# Side-chain preferences of a minibinder for a GNAT family N-acetyltransferase

The surface covered by the binder on this GNAT family N-acetyltransferase from Micrococcales spanned strands bearing aromatic side chains, the loops beside them, and neighbouring helices. It offered nonpolar patches interspersed with serines and acidic groups.

Target sequence: MTIELRPWILGDAPTLCTVYQEDTDLHVQFGGANLSTLELARHHISEQLPFSESFCNWAISVDGVAVGNVGLSAIDRCHRTAWVFYWLASAARGNGYASRALATVADKAFEDGLFRLELGHRVNNRASCTVATRAGFIIEGLERQKLQYGTERFDVETHARLQTDPRPETEPIPTAR

The binder was a 63-residue miniprotein with two helices and a C-terminal tail.

Starting sequence: QLPVLDPSKNPMKQFERIQRAFSEVVERTGGDPDSPEYKRGRRQFDSFSRQFRELLIQGGALQ

Predicted structure:
């Protein structure tokens, strides 16, 4: 089994479209993008997922198949900070891919001159808390009832990792960028 | 006037425009925190960054 972080490619579009159709819980992670057709998924890969000054997106590839994304957003070169995020297709969860991917991207971000990385998750998402902790992120706070989905509000737990923090024991993923 | 993120219209490109504008402010002001131009640009960038971060918080429908 070969796992790799790599740039998204147009050949990933069928998989991305399938994930969008099957894992509707992931729609918030697509930043409002509609990926319901192959052409829309291709457009997203070509226009939204390339590396830029604002965003970095790596496909989490298992045996050549993109099963998720790990990325940097809201990059602030003045304070040297960024928001980190990830998603996994439901079938890929529970294998440690997210924590390894997040730890790997954190190391790359620090190598690229960032100092502080931030993330948040809903408190009821205990899997994301475990992922962040294994990737060396430290809990920093609670934002009470910050998010609303439908008629329900959710607390958000925030984490950060600093360039000067100890590196976690989590094994990195080989990267192609 | 603080920029407002429209999540229905290519939010990544919206953020890139805000970040590019702020990068130019940093270049013009040398990143001087006492510069009025820097303070305005910083406020706009920080406000938009917060809006964008809220789109990416983990925990959609995973419960």
């Amino acid at each position: 089994m070969t796992i790799e972080l790599r740039p998204w490619i147009l050949g990933d579009a069928p998989t991305l479209c399938t994930v969008y159709q099957e894992d509707t819980d992931l729609h918030v992670q697509f930043g409002g993008a509609n990926l319901s057709t192959l052409e829309l998924a291709r457009h997203h890969i070509s226009e939204q997922l390339p590396f830029s000054e604002s965003f970095c997106n790596w496909a989490i590839s298992v045996d050549g198949v993109a099963v998720g994304n790990v990325g940097l957003s809201a990059i602030d070169r003045c304070h040297r900070t960024a928001w980190v995020f990830y998603w996994l297709a439901s079938a890929a969860r529970g294998n440690g891919y997210a924590s390894r991917a997040l730890a790997t991207v954190a190391d790359k971000a620090f190598e690229d001159g960032l100092f502080r990385l931030e993330l948040g998750h809903r408190v009821n998402n205990r899997a994301s808390c475990t992922v962040a902790t294994r990737a060396g992120f430290i809990i920093e706070g609670l934002e009470r009832q910050k998010l609303q989905y439908g008629t329900e509000r959710f607390d958000v737990e925030t984490h950060a990792r600093l360039q000067t923090d100890p590196r976690p024991e989590t094994e990195p993923i080989p990267t192609a960028r | 006037q603080l920029p407002v993120l429209d999540p229905s219209k290519n939010p990544m490109k919206q953020f890139e425009r805000i970040q590019r504008a702020f990068s130019e402010v940093v270049e013009r002001t040398g990143g001087d925190p006492d510069s009025p131009e820097y303070k305005r640009g910083r406020r706009q960038f920080d406000s938009f960054s917060r809006q964008f971060r809220e789109l990416l918080i983990q925990g959609g429908a995973l419960q």

All structures and binding outcomes described here were predicted by computation rather than measured. Each design was made from the best design so far and ranked against it, and its swaps were carried forward only if it scored higher.

## The helices and the target loops

Glycine in place of Gln19, leucine in place of Phe22, threonine in place of Asp46 and arginine in place of Leu55 were together predicted to be highly damaging. Binder Gln19 had hydrogen-bonded to target Ser54 and Ile75, whereas Phe22 and Leu55 had made little or no contact, and Asp46 had sat near the like charge of target Asp76. The design could not be placed reliably on the target. Glycine may have both removed those bonds and loosened the first helix, but no swap was isolated.

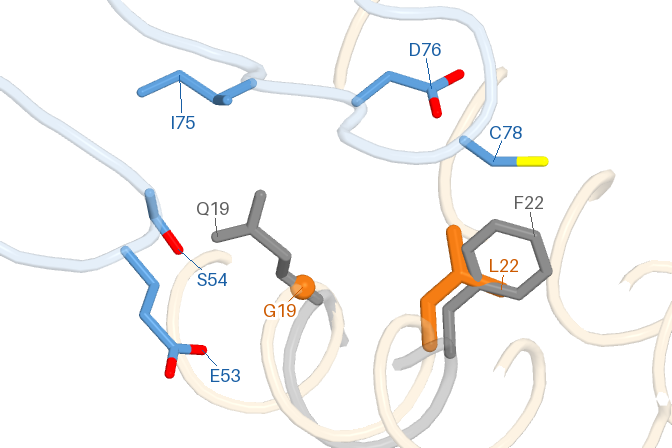
Glycine in place of Gln19 and leucine in place of Phe22, overlaid on the earlier pose near target Ser54, Ile75 and Cys78, with old side chains gray, new ones orange and target residues blue. Only one of the repeated predictions is pictured each time, with dashes for its possible hydrogen bonds; the discussion ignores those that don't recur across predictions.

With aspartate in place of Asn10 and glutamate in place of Arg42, computed binding went down steeply. Binder Asn10 had hydrogen-bonded to target Gln48, and Arg42, on the second helix, had formed a salt bridge with target Asp76. No dependable complex emerged, plausibly because the charge reversal turned an attraction into a repulsion.

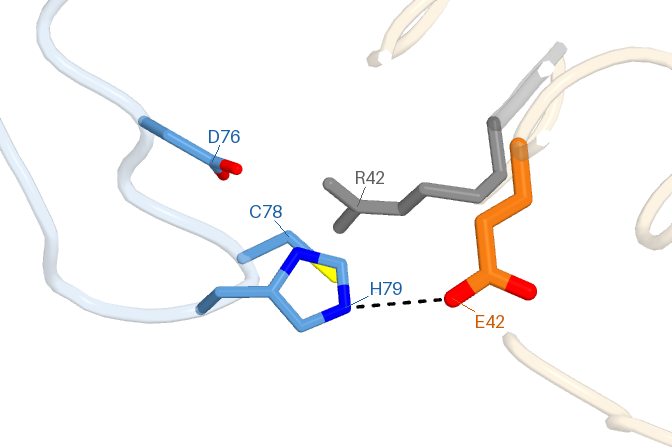
Glutamate in place of Arg42, beside target Asp76, Cys78 and His79.

A design with alanine in place of Glu16, arginine in place of Gln19, tyrosine in place of Phe52 and phenylalanine in place of Leu56 scored far below the start. Binder Glu16 and Phe52 had rested against target Phe55, and Leu56 against target Trp83 and Phe85. The new binding arrangement was too uncertain to show which swap mattered.

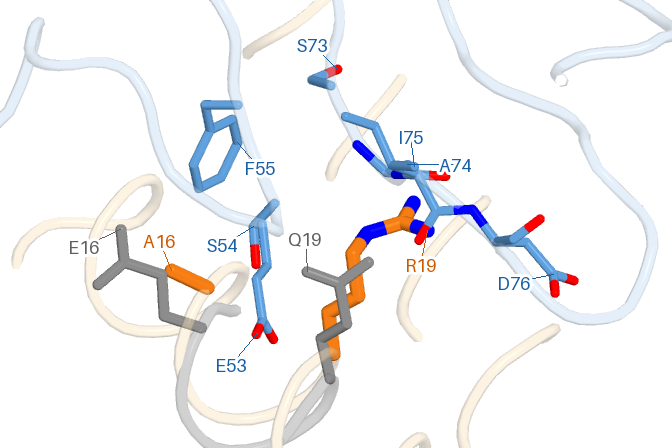
Arginine in place of Gln19 and alanine in place of Glu16, superimposed on the earlier pose near target Ser54, Phe55 and Ile75.

## The aromatic strands and the adjoining helix

Lysine in place of Arg53, with phenylalanine in place of Leu56, was predicted to boost binding. On the second helix, Lys53 preserved the salt bridge to target Glu118 and the contact with target Trp83, while also reaching target Ala74. Phe56 added target Ser73 to leucine's contacts, and its ring probably suited these aromatic surroundings. Both swaps were carried forward. Phe56 had also appeared in the preceding design, a reminder that a combined result says little about any one member.

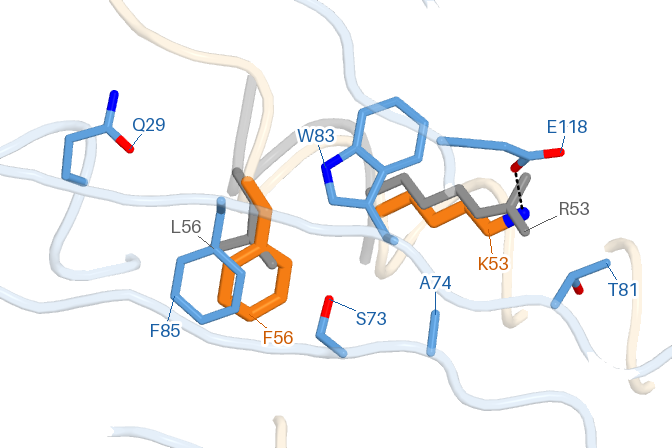
Phenylalanine in place of Leu56 and lysine in place of Arg53, among target Trp83, Phe85 and Glu118.

Combining isoleucine in place of Phe45, arginine in place of Phe52, aspartate in place of Gly60 and valine in place of Leu62 sent computed binding sharply down. Binder Phe45 had lain against target Asp76 and Phe52 against target Ala74, while the Gly60 backbone had bonded to target Asn125. A charge at position 52 may have been costly to bury, although no trustworthy pose was available to support this.

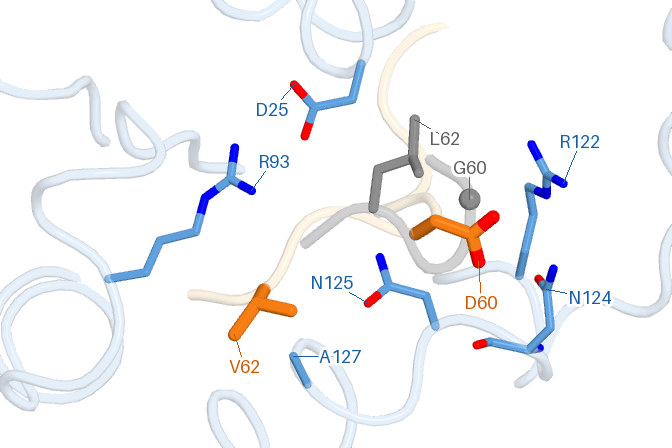
Valine in place of Leu62 and aspartate in place of Gly60, laid over the earlier pose near target Asp25, Arg93 and Asn125.

Methionine in place of Asn10, arginine in place of Lys13, aspartate in place of Glu16 and leucine in place of Phe52 were jointly predicted to be strongly advantageous. Met10 exchanged a hydrogen bond for packing against target Glu47 and Gln48. Where lysine had only grazed target Glu47, Arg13 formed a salt bridge with it and bonded to the backbone of target Ser46 and Glu47. The shorter Asp16 gained hydrogen bonds to target Ser52 and Ser54, and Leu52 met target Ser73 and Ala74. The richer polar network along the first helix offered a likely explanation, though credit could not be divided. This became the best design so far.

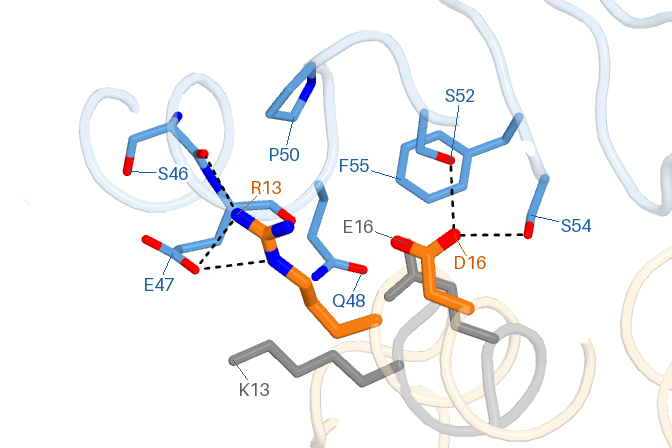
Aspartate in place of Glu16 and arginine in place of Lys13, facing target Ser46, Glu47, Ser52 and Ser54.

Tyrosine in place of Met12, paired with leucine in place of Phe56, was predicted to diminish binding greatly. Tyr12 kept methionine's packing against target Gln48 and Phe55 but lost target Phe85 and a backbone hydrogen bond. Leu56 lost target Gly31 and its own backbone's bond to target Trp83. Flexible methionine may have reached where a rigid ring could not.

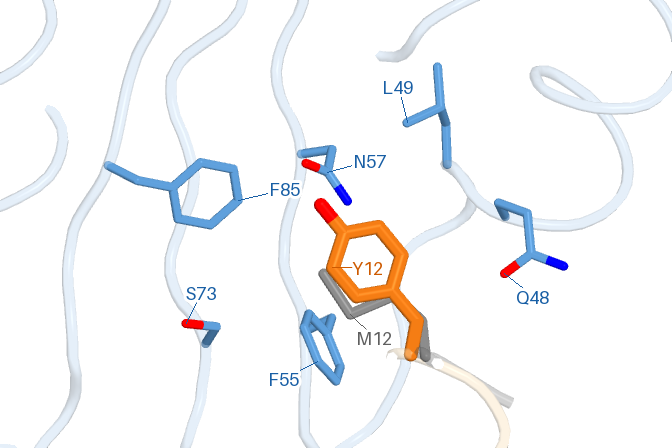
Tyrosine in place of Met12, near target Gln48, Phe55 and Phe85.

## The polar margins

The design with leucine in place of Glu54 scored below the best design so far. This second-helix glutamate had lain along target Lys146, whereas leucine only brushed target Lys146 and Leu147. An acid may have suited the nearby positive charge, even without a salt bridge.

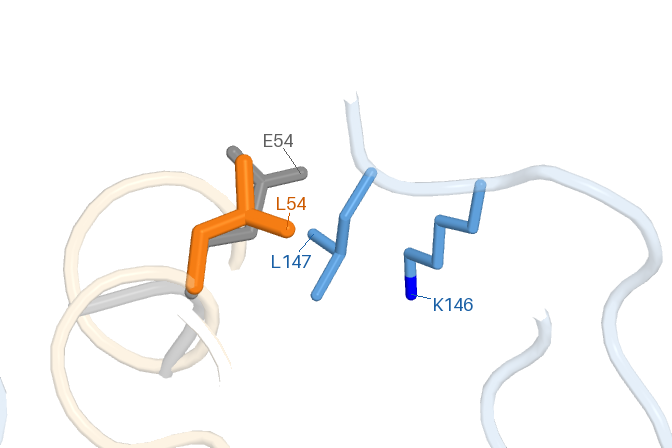
Leucine in place of Glu54, next to target Lys146 and Leu147.

With leucine in place of Pro11 and threonine in place of Asp16, computed binding went down. Binder Pro11 had made only glancing contacts, and leucine made no consistent ones. Thr16 lacked aspartate's hydrogen bonds to target Ser52 and Ser54, which seemed the likelier cause, although binder Met10 and Met12 also lost packing.

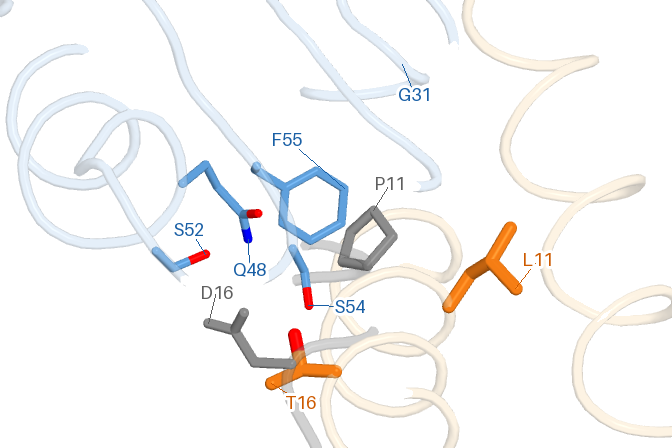
Threonine in place of Asp16 and leucine in place of Pro11, with target Gln48, Ser52, Ser54 and Phe55.

Glycine in place of Arg42 was, by itself, predicted to be severely damaging. The salt bridge to target Asp76 vanished, as did the one between binder Arg13 and target Glu47. Consistent with the earlier glutamate design, this suggested that Arg42 helped hold the whole binder in register, though glycine may also have destabilized the helix.

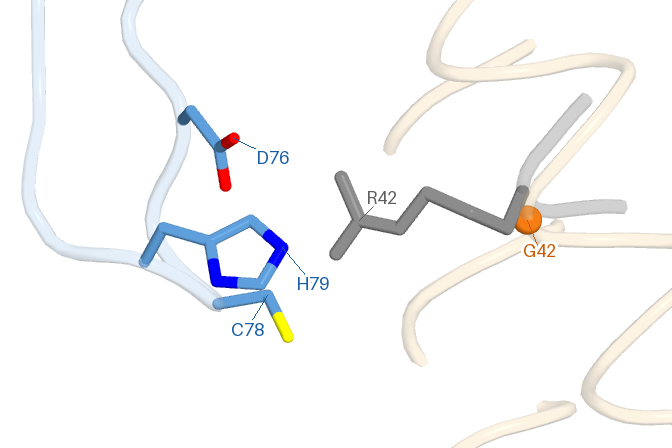
Glycine in place of Arg42, opposite target Asp76, Cys78 and His79.

## The tip of the second helix and the tail

Valine in place of Phe56 brought computed binding far down. Phenylalanine had packed against target Gly31 and Phe85, but valine scarcely reached target Gln29, Trp83 and Phe85. A short, branched side chain presumably left this site underfilled, in keeping with the leucine comparisons.

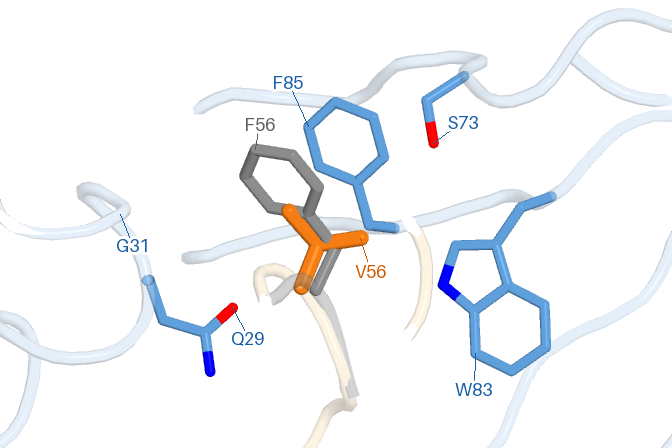
Valine in place of Phe56, amid target Gly31, Trp83 and Phe85.

In the tail, tyrosine in place of Gly60 was predicted to diminish binding. Glycine had touched the surface only lightly, whereas tyrosine lay against target Asp25, Leu26, Gln29 and Arg93 and bonded through its backbone to target Asn125. Binder Arg13 lost some packing, but the contacts did not readily explain the decline.

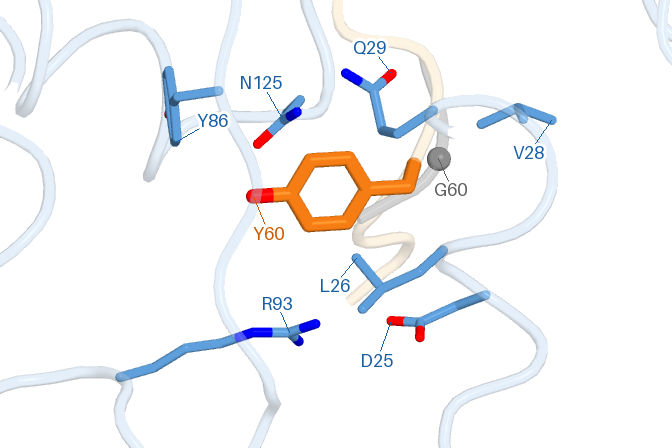
Tyrosine in place of Gly60, near target Asp25, Leu26, Gln29 and Arg93.

## Across the binding face

A design carrying tryptophan in place of Arg13 and phenylalanine in place of Leu52 scored far below the best design so far. Neutral Trp13 hardly met target Glu47, losing arginine's salt bridge and its bonds to the target backbone. Phe52 still found packing, against target Phe55 and Ser73, so position 13 appeared the more probable source of the loss.

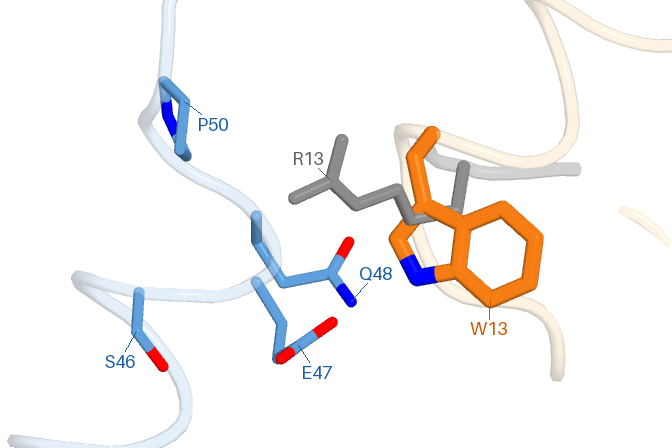
Tryptophan in place of Arg13, beside target Ser46, Glu47 and Gln48.

Lysine in place of Phe56, together with tyrosine in place of Gln63, was predicted to be damaging. Lys56 lost target Gly31 but retained target Phe85 and the bond to target Trp83, and it bonded to the backbone of target Gln29. At the binder's terminus, Tyr63 turned fleeting contacts into packing that included target Tyr86, Trp87 and Leu88. These gains may have partly offset the missing ring at position 56, but Tyr63 was never tried alone.

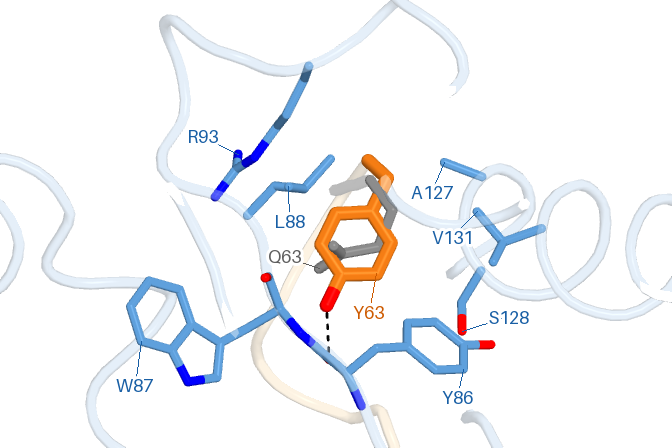
Tyrosine in place of Gln63, against target Tyr86, Trp87, Leu88 and Ala127.

With isoleucine in place of Phe22, lysine in place of Arg42, arginine in place of Lys53 and glycine in place of Leu55, computed binding fell a long way. Binder Leu55 had leaned on target Gly31, and both basic residues had formed salt bridges. Despite the conserved charges, no convincing placement was found. Lysine's shorter reach at position 42, or a helix loosened by glycine, could have contributed.

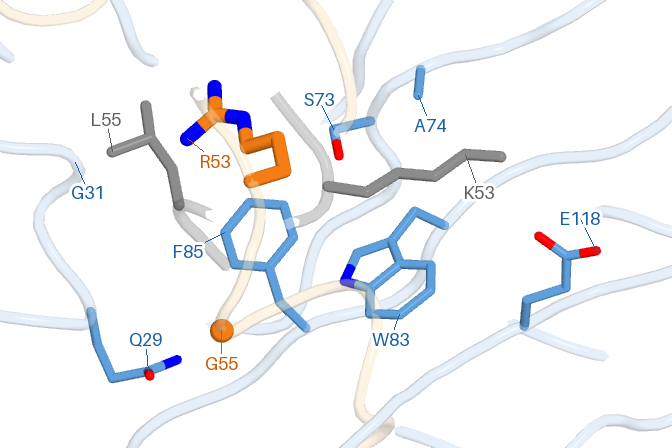
Arginine in place of Lys53 and glycine in place of Leu55, mapped onto the earlier pose near target Gly31, Trp83 and Glu118.

Phenylalanine in place of Gln19 was predicted to be advantageous. This first-helix glutamine had touched target Ser54 and bonded to the backbone of target Ile75. The ring gave up that bond but spread across target Glu53, Ser54 and Arg77. Even polar residues present carbon surfaces, and covering them apparently outweighed the lost hydrogen bond. The swap was retained.

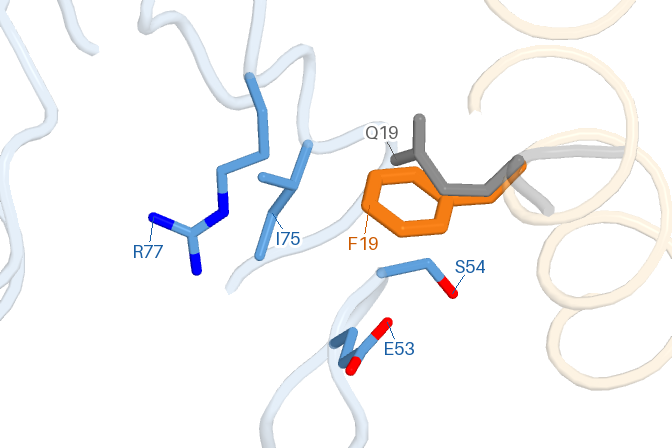
Phenylalanine in place of Gln19, with target Glu53, Ser54, Ile75 and Arg77.

## The interface as a whole

That design was the best overall and scored far above the start, from which it differed by Met10, Arg13, Asp16, Phe19, Leu52, Lys53 and Phe56.

Final sequence: QLPVLDPSKMPMRQFDRIFRAFSEVVERTGGDPDSPEYKRGRRQFDSFSRQLKELFIQGGALQ

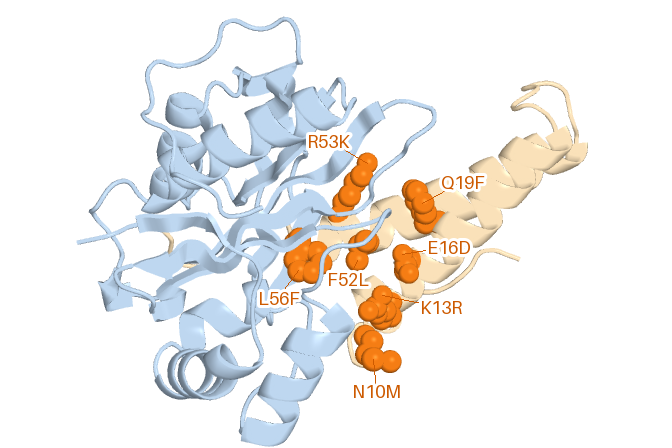
The whole final complex, with the target pale blue, the binder pale orange and side chains that differ from the start as orange spheres.

The predictions favored a binder that combined aromatic packing with complementary charges. Single swaps supported phenylalanine at position 56 against target Phe85, phenylalanine at 19 over target Ser54, arginine at 42 opposite target Asp76, glutamate at 54 and glycine at 60. Combined swaps pointed, less directly, to arginine at 13 for target Glu47, aspartate at 16 for the target's loop serines, lysine at 53 for target Glu118, methionines at 10 and 12, and leucine at 52. Binder Ile57 and Gln58 made extensive contacts around target His121 but were never varied.

The predictions argued against removing the positive charges facing the target's acids, shrinking the side chain at 56 or enlarging that at 60. Every design that introduced glycine into a helix also scored far lower, and additional contacts alone did not ensure better computed binding.